Engineer: What is the target?

Analyst: The acetoin utilization protein AcuB from Gammaproteobacteria, possibly just one domain of it. The site is a largely hydrophobic helical surface with some charged residues and an adjoining loop.

Engineer: The target sequence is MALTSVTIEQELPIIQEADIMIGLNELMTPKPFTLFENQTVLDARTLMSEKNIRHIPIVNKDNILAGIFTQRDLFAVMESRTLQLSQDEQNFRESQIPLSDVMTHNPTFATTKAPLREVALYLQKEKYGCMPILKKDKLVGLITDSDFVSVAIDLIEQIEQSEPLETDH

The starting 64-residue minibinder is PSEREFLYYIAKRVLEKLGLEDDEEEFVEFYERLAEIFYKAFGFPDLRENAREFARYVLKERRR

Folding the sequences together gives this model.
């Protein structure tokens, strides 16, 4: 199957720069799900499963960022064990491990004013695949490489659905 | 990492998510068009210059 049949049109509509540009506030996940430092690996695994997320900012009571715990971190905790455990045994062990013991401390973050290209470069450098977004030292959002993928797909689909396009109202 | 490498990574992930197979020429064309989207919508530098050359170089380095 040929990629030219992906229907990125031969005449790709030009999105004019002055009309709409997507910024960090539009791309990020606002008010991400969080946990506290004294909550446990079990709490993180449960939240990841229930909300279908892979990155959890860890905050203190004042919503100040303390760390990041990721699905990769979860798997690393699980891989340090050589025993096959029942689900109940695994839940109990994970309930005894506070996130402060296993989270990434002092994670790199961006402010709401950061240019998207700089955020993208930091995402490539930071192996945990996410960037917390702060405003006045408080956590306000989270951005991942998946956010870029999702919006890119949405834009491609808009172009494929459109007649000759103007982006004004 | 560079903006070009990030764009390549996103391009591969978009094609993967859409369930599309890529051959070299079609990927190169897709990469160039994605560069335009990133420039116009995300405010990235305009990476269309030499986009095809970069995409071909990266694909040849992989050797499959």
């Amino acid at each position: 199957m040929a990629l030219t049949s992906v229907t990125i049109e031969q005449e790709l509509p030009i999105i004019q720069e002055a009309d709409i540009m997507i910024g960090l506030n539009e791309l990020m996940t606002p008010k991400p799900f969080t946990l506290f430092e004294n909550q446990t690996v079990l709490d993180a695994r449960t939240l990841m499963s229930e909300k279908n997320i892979r990155h959890i900012p860890i905050v203190n009571k004042d919503n100040i960022l303390a760390g990041i715990f990721t699905q990769r971190d979860l798997f690393a905790v699980m891989e340090s064990r050589t025993l096959q455990l029942s689900q109940d045994e695994q839940n109990f062990r994970e309930s005894q491990i506070p996130l402060s013991d296993v989270m990434t401390h002092n994670p790199t973050f961006a402010t709401t004013k950061a240019p998207l290209r700089e955020v993208a470069l930091y995402l490539q450098k930071e192996k945990y695949g996410c960037m917390p977004i702060l405003k006045k030292d408080k956590l306000v959002g989270l951005i991942t490489d998946s956010d870029f993928v999702s919006v890119a797909i949405d834009l491609i689909e808009q172009i494929e659905q459109s007649e000759p396009l103007e982006t004004d109202h | 990492p560079s903006e070009r490498e990030f764009l390549y990574y996103i391009a591969k992930r978009v094609l993967e998510k859409l369930g599309l197979e890529d051959d070299e020429e079609e990927f190169v064309e897709f990469y160039e068009r994605l560069a335009e989207i990133f420039y116009k919508a995300f405010g990235f530098p305009d990476l269309r210059e030499n986009a095809r050359e970069f995409a071909r170089y990266v694909l040849k380095e992989r050797r499959r």

What is the evidence?

Analyst: Every structure and binding outcome here is computed, with nothing measured. Each round mutates the binder and compares it with the incumbent, the best design so far.

Engineer: Ile37Leu: keep or toss, binding-wise?

Analyst: Toss; predicted binding worsens. In helix 2, isoleucine touches the target's Leu155, Ile156 and Ile159. Leucine trades Ile159 for Ala152. Both are hydrophobic, so branching probably matters here.

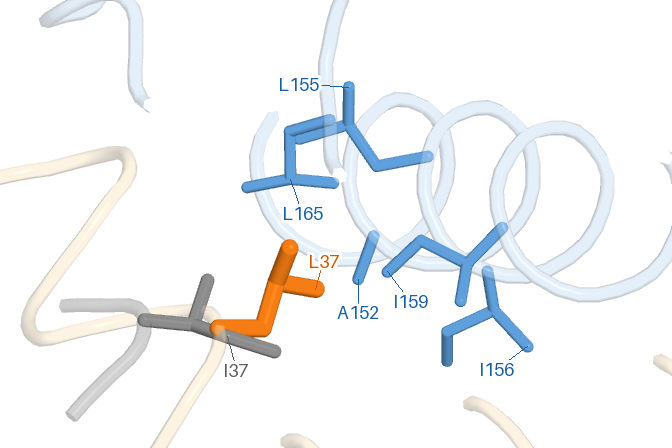
Ile37Leu near Ala152, Leu155, Ile156 and Ile159, with the old side chain gray, the new one orange and target residues blue. Here and below, any dashes link polar atoms that lie close in one sampled model; the text counts only contacts that most of the models share.

Engineer: What is the expected binding outcome of Glu26Leu?

Analyst: Probably much diminished binding. Neither residue at this helix 2 position holds a lasting target contact. Elsewhere, binder Arg33 gains target Ile159 and binder Phe44 loses target Phe148, but the cause is unclear.

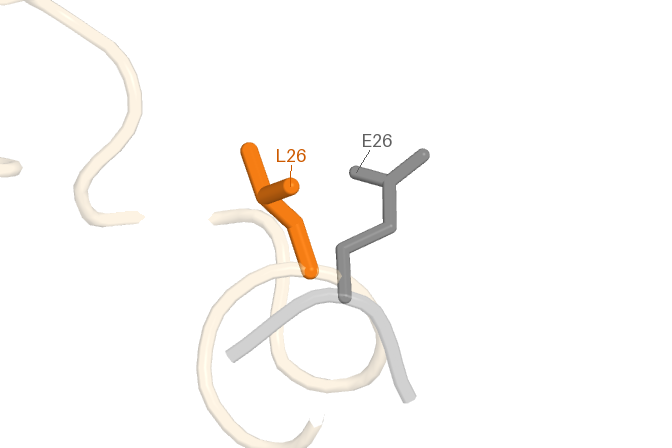
Glu26Leu, with the old binder laid onto the new pose and no target residue close enough to draw.

Engineer: Assess whether Phe44Ala damages binding to the target.

Analyst: It does; predicted binding suffers badly. This loop phenylalanine lies against the target's Leu116, Arg117, Ala120 and Phe148. With alanine, the binder has no reliable placement, presumably because a methyl group cannot cover that patch.

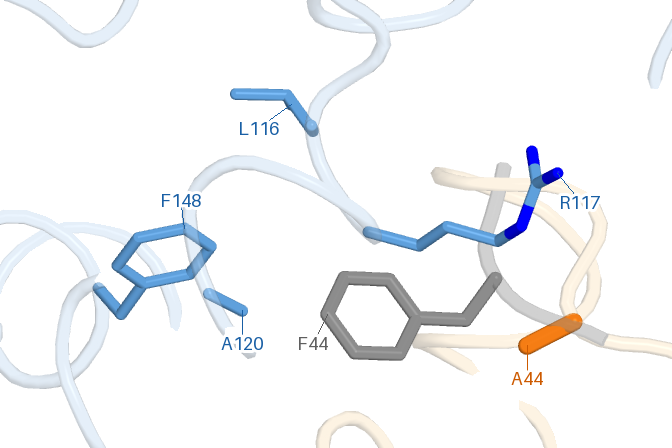
Phe44Ala laid onto the earlier design's pose, beside Leu116, Arg117, Ala120 and Phe148.

Engineer: Would Gly43Phe tighten or loosen the grip on the target?

Analyst: Loosen it greatly, the models say. The loop glycine only grazes target Met21. Phenylalanine rests against it, but the binder's Phe38 and Phe44 both lose target Phe148. The loop may need glycine's flexibility or small size.

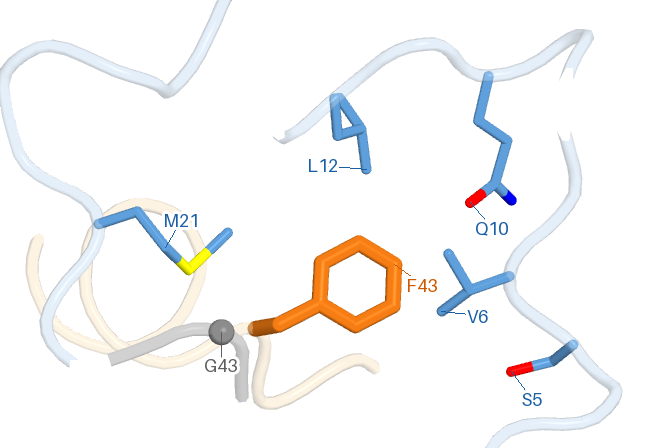
Gly43Phe near Gln10, Leu12 and Met21, with the old binder laid onto the new pose.

Engineer: Does Leu20Gly confer improved recognition of the target?

Analyst: No; predicted recognition is about the same, so the incumbent stays. Neither residue in this loop consistently reaches the target. Binder Ile37 loses target Ile159, at no evident cost.

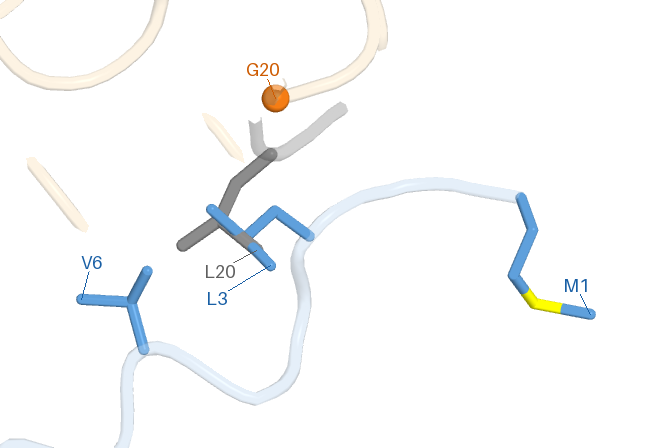
Leu20Gly near Met1, Leu3 and Val6.

Engineer: Keep or toss Ala41Gly?

Analyst: Toss; modelled binding worsens sharply. Both residues make a backbone-to-backbone hydrogen bond with target Ile22, though binder Ile10 now loses target Phe148. Glycine favors helices less than alanine does and may unsettle helix 2.

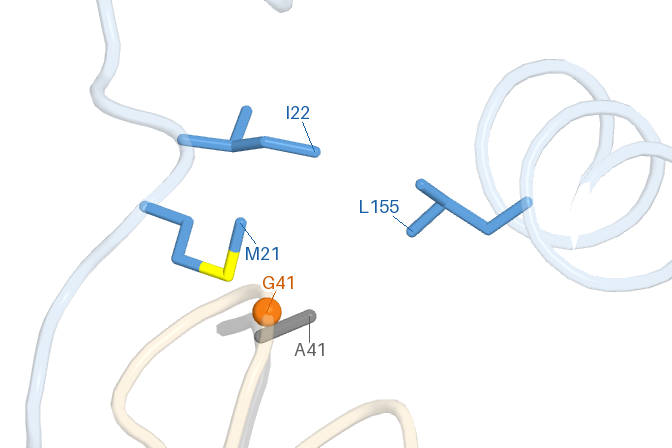
Ala41Gly beside Met21, Ile22 and Leu155.

Engineer: What should we expect of Glu26Ile?

Analyst: Probably much weaker binding. Like glutamate, isoleucine forms no persistent target contact, so contacts don't explain it. Since leucine also fares badly here, the charge may support the binder's own structure.

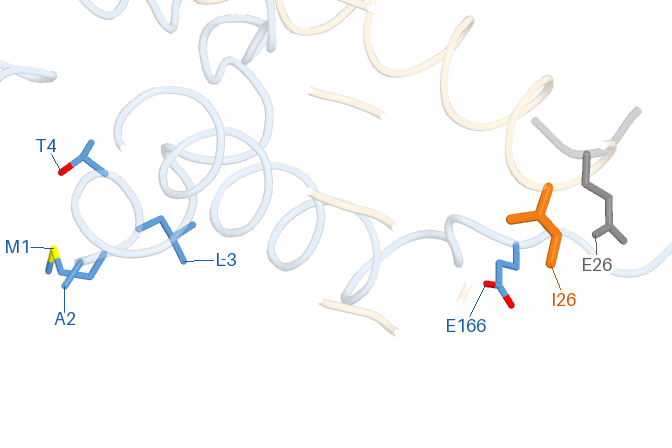
Glu26Ile near Met1, Ala2, Leu3, Thr4 and Glu166.

Engineer: Assess whether Ala51Pro harms binding.

Analyst: It doesn't; predicted binding improves, and this becomes the incumbent. Neither residue at this helix 3 position engages the target. Binder Phe38 gains target Ala152, while the binder's Glu3, Phe42 and Pro45 lose the target's Leu121, Val151 and Arg117, respectively. Proline's rigid backbone might help organize the fold, but the contacts leave that open.

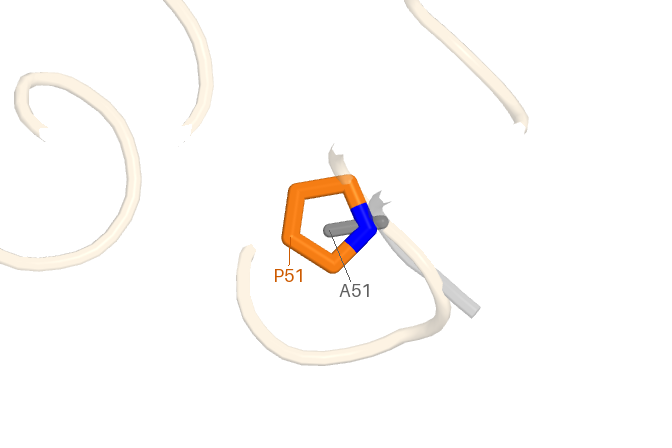
Ala51Pro, with no target residue close enough to draw.

Engineer: Would Phe42Leu tighten or loosen the grip?

Analyst: Tighten it, by prediction, so the incumbent now carries Pro51 and Leu42. Leucine, in helix 2, retains phenylalanine's contacts with target Ile22 and Leu116 but gives up Phe148. Binder Ser2 gains a backbone hydrogen bond to target Gln124, and binder Pro45 regains target Arg117. The smaller hydrophobe may let the binder settle better.

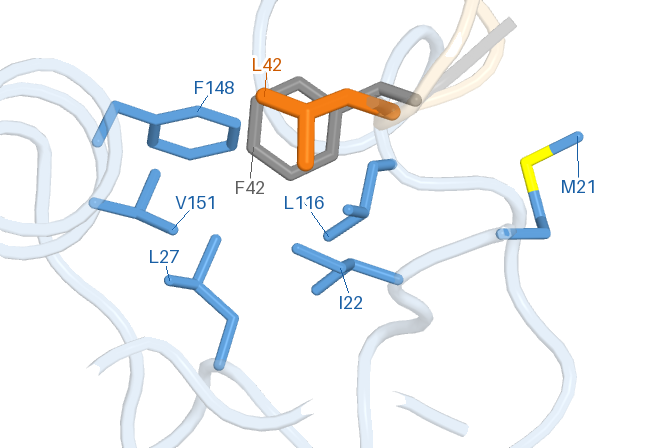
Phe42Leu among Ile22, Leu116, Phe148 and Val151.

Engineer: Does Tyr9Lys improve recognition?

Analyst: No, computed recognition worsens. In helix 1, tyrosine both leans on and hydrogen-bonds to target Asp145. Lysine forms a salt bridge instead, and binder Leu18 loses target Ile153. Complementary charge apparently cannot replace the ring and hydroxyl.

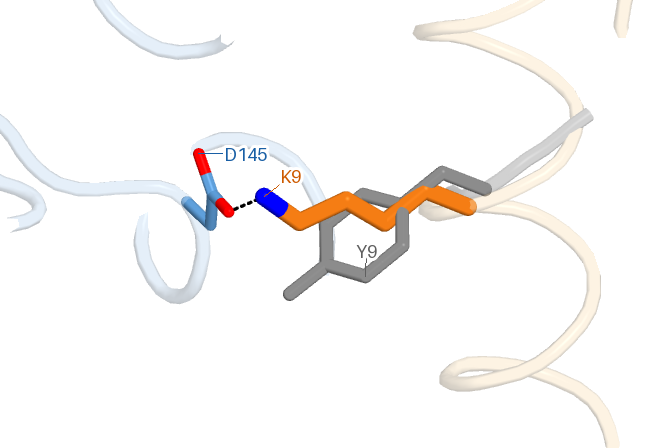
Tyr9Lys beside Asp145.

Engineer: Phe6Asp: keep or toss?

Analyst: Toss; predicted binding is far worse. This helix 1 phenylalanine nestles against the target's Ala120, Gln124 and Phe148, with a backbone hydrogen bond to Gln124. Aspartate leaves the binder's position uncertain, plausibly because a short, charged group suits that largely nonpolar pocket poorly.

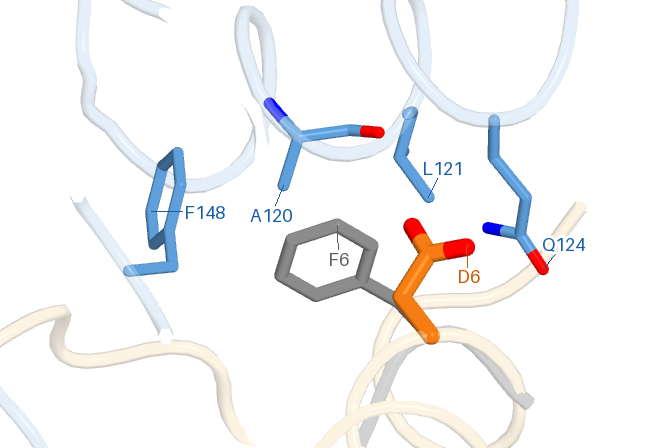
Phe6Asp laid onto the earlier design's pose, beside Ala120, Leu121, Gln124 and Phe148.

Engineer: What is the expected outcome of Phe6Trp?

Analyst: Probably greatly diminished binding. No dependable arrangement emerges to replace phenylalanine's contacts. Tryptophan is aromatic too, but its double ring may be too bulky for the pocket.

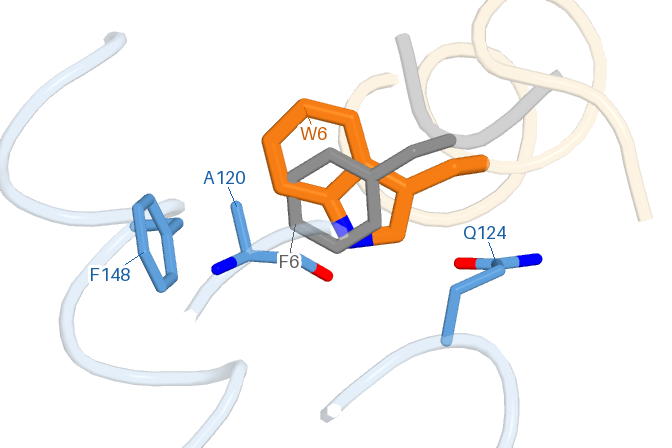
Phe6Trp beside Ala120, Gln124 and Phe148.

Engineer: Assess whether Arg33Lys damages binding.

Analyst: It doesn't; predicted binding is stable, and the incumbent keeps arginine. Lysine preserves the salt bridge from helix 2 to target Glu160, though arginine's packing against that residue goes, as does binder Leu18's contact with target Ile153. Either positive side chain seems adequate.

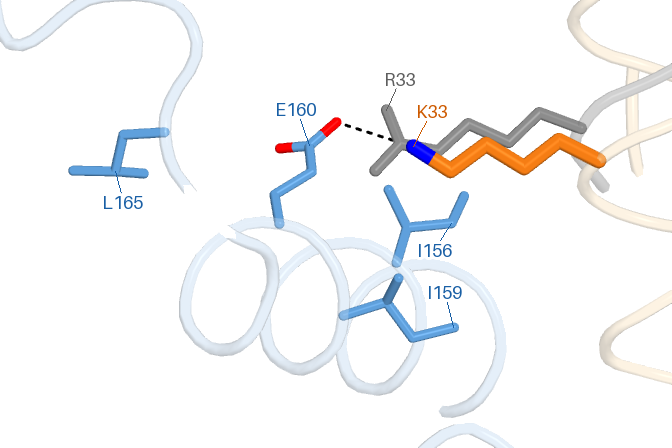
Arg33Lys near Ile156, Ile159 and Glu160.

Engineer: Would Phe44Met tighten or loosen the grip?

Analyst: Loosen it, in the models. Methionine still reaches the target's Leu116, Arg117 and Phe148 but misses Ala120. Binder Leu42 gains Phe148, while binder Pro45 loses Arg117. Alongside the alanine result, this suggests that a flexible hydrophobe only partly replaces a broad ring.

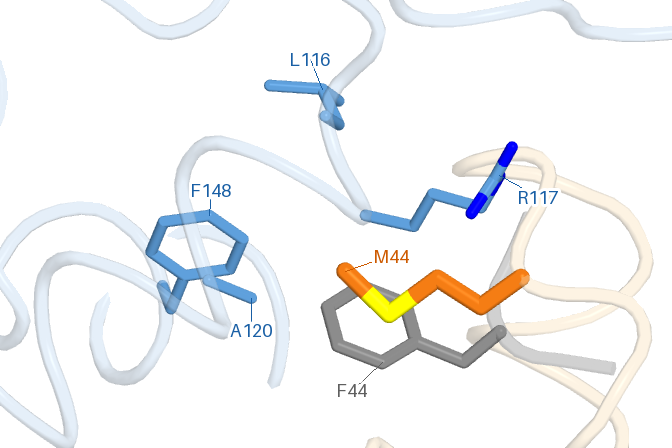
Phe44Met beside Leu116, Arg117, Ala120 and Phe148.

Engineer: Does Phe6Leu confer better recognition?

Analyst: No, predicted recognition worsens severely. The models cannot place this variant with confidence. Given aspartate and tryptophan as well, the pocket at target Ala120, Gln124 and Phe148 seems to need phenylalanine's size and shape, beyond mere hydrophobicity.

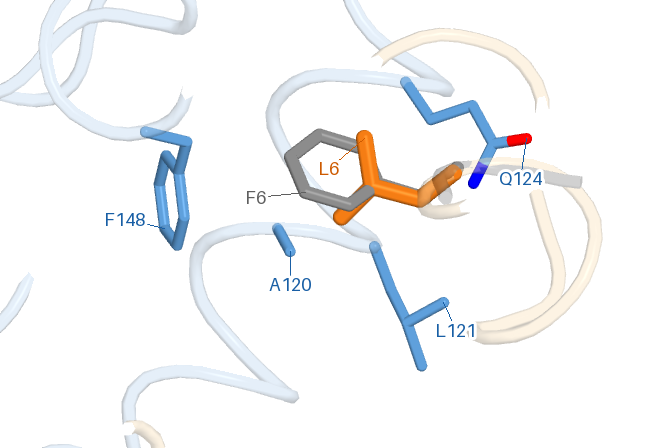
Phe6Leu laid onto the earlier design's pose, beside Ala120, Leu121, Gln124 and Phe148.

Engineer: Glu3Asp: keep or toss?

Analyst: Toss; predicted binding worsens. Both acids touch target Arg117 from helix 1, and aspartate adds a salt bridge. However, the binder's Ser2, Phe38 and Pro45 lose the target's Gln124, Ala152 and Arg117, respectively. The shorter side chain may make its bridge by shifting the binder.

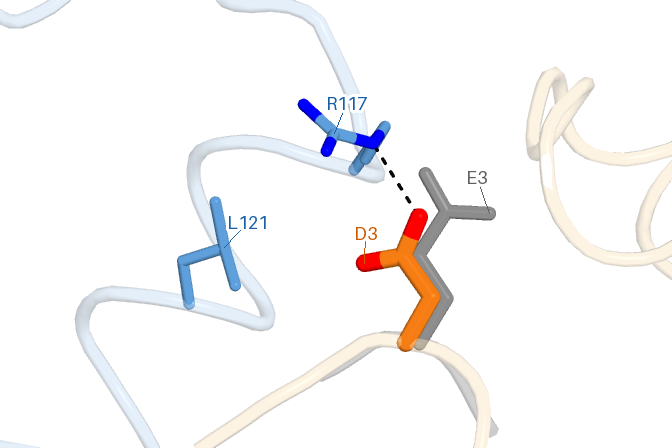
Glu3Asp near Arg117 and Leu121.

Engineer: What binding outcome is expected for Tyr9Glu?

Analyst: Probably a steep decline. Tyrosine's contacts with target Asp145 vanish, glutamate finds no regular partner, and binder Ser2 loses its bond to target Gln124. Repulsion between the acids could explain why this fares worse than lysine.

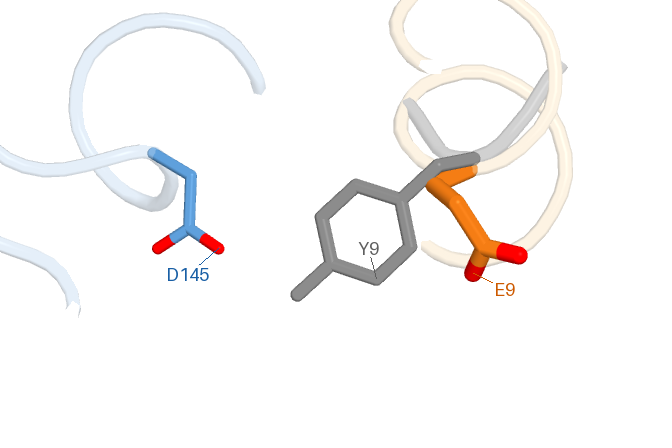
Tyr9Glu beside Asp145.

Engineer: Which design comes out best overall?

Analyst: The one with Ala51Pro and Phe42Leu, predicted to bind far better than the start, with a confidently modelled interface. Its sequence is PSEREFLYYIAKRVLEKLGLEDDEEEFVEFYERLAEIFYKALGFPDLRENPREFARYVLKERRR

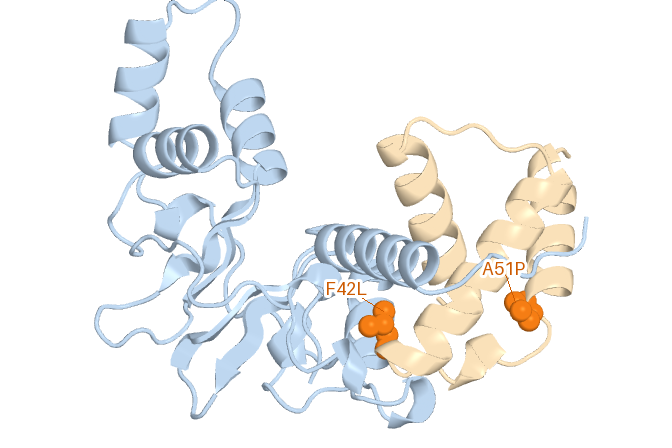
The final complex, with the target pale blue, the binder pale orange and the side chains that differ from the start as orange spheres.

Engineer: What does this target want from a binder?

Analyst: The predictions favor phenylalanines at binder positions 6 and 44, both against target Ala120 and Phe148. They prefer isoleucine to leucine at 37, against target Leu155, Ile156 and Ile159, and leucine to phenylalanine at 42, against target Ile22 and Leu116. Binder Ile10, Val14 and Phe30 extend the hydrophobic face, though no round tests them.

For polar contacts, they favor tyrosine at 9 facing target Asp145, which binder Arg13 also pairs with, and arginine or lysine at 33 facing target Glu160. The binder's Glu3, Glu26, Ala41, Gly43 and Pro51 all beat the alternatives tried, some perhaps by supporting its shape.

They argue against replacing either anchoring ring, putting an acid opposite Asp145, adding bulk at 43 or making 26 hydrophobic. A new salt bridge alone is no reason to expect tighter binding.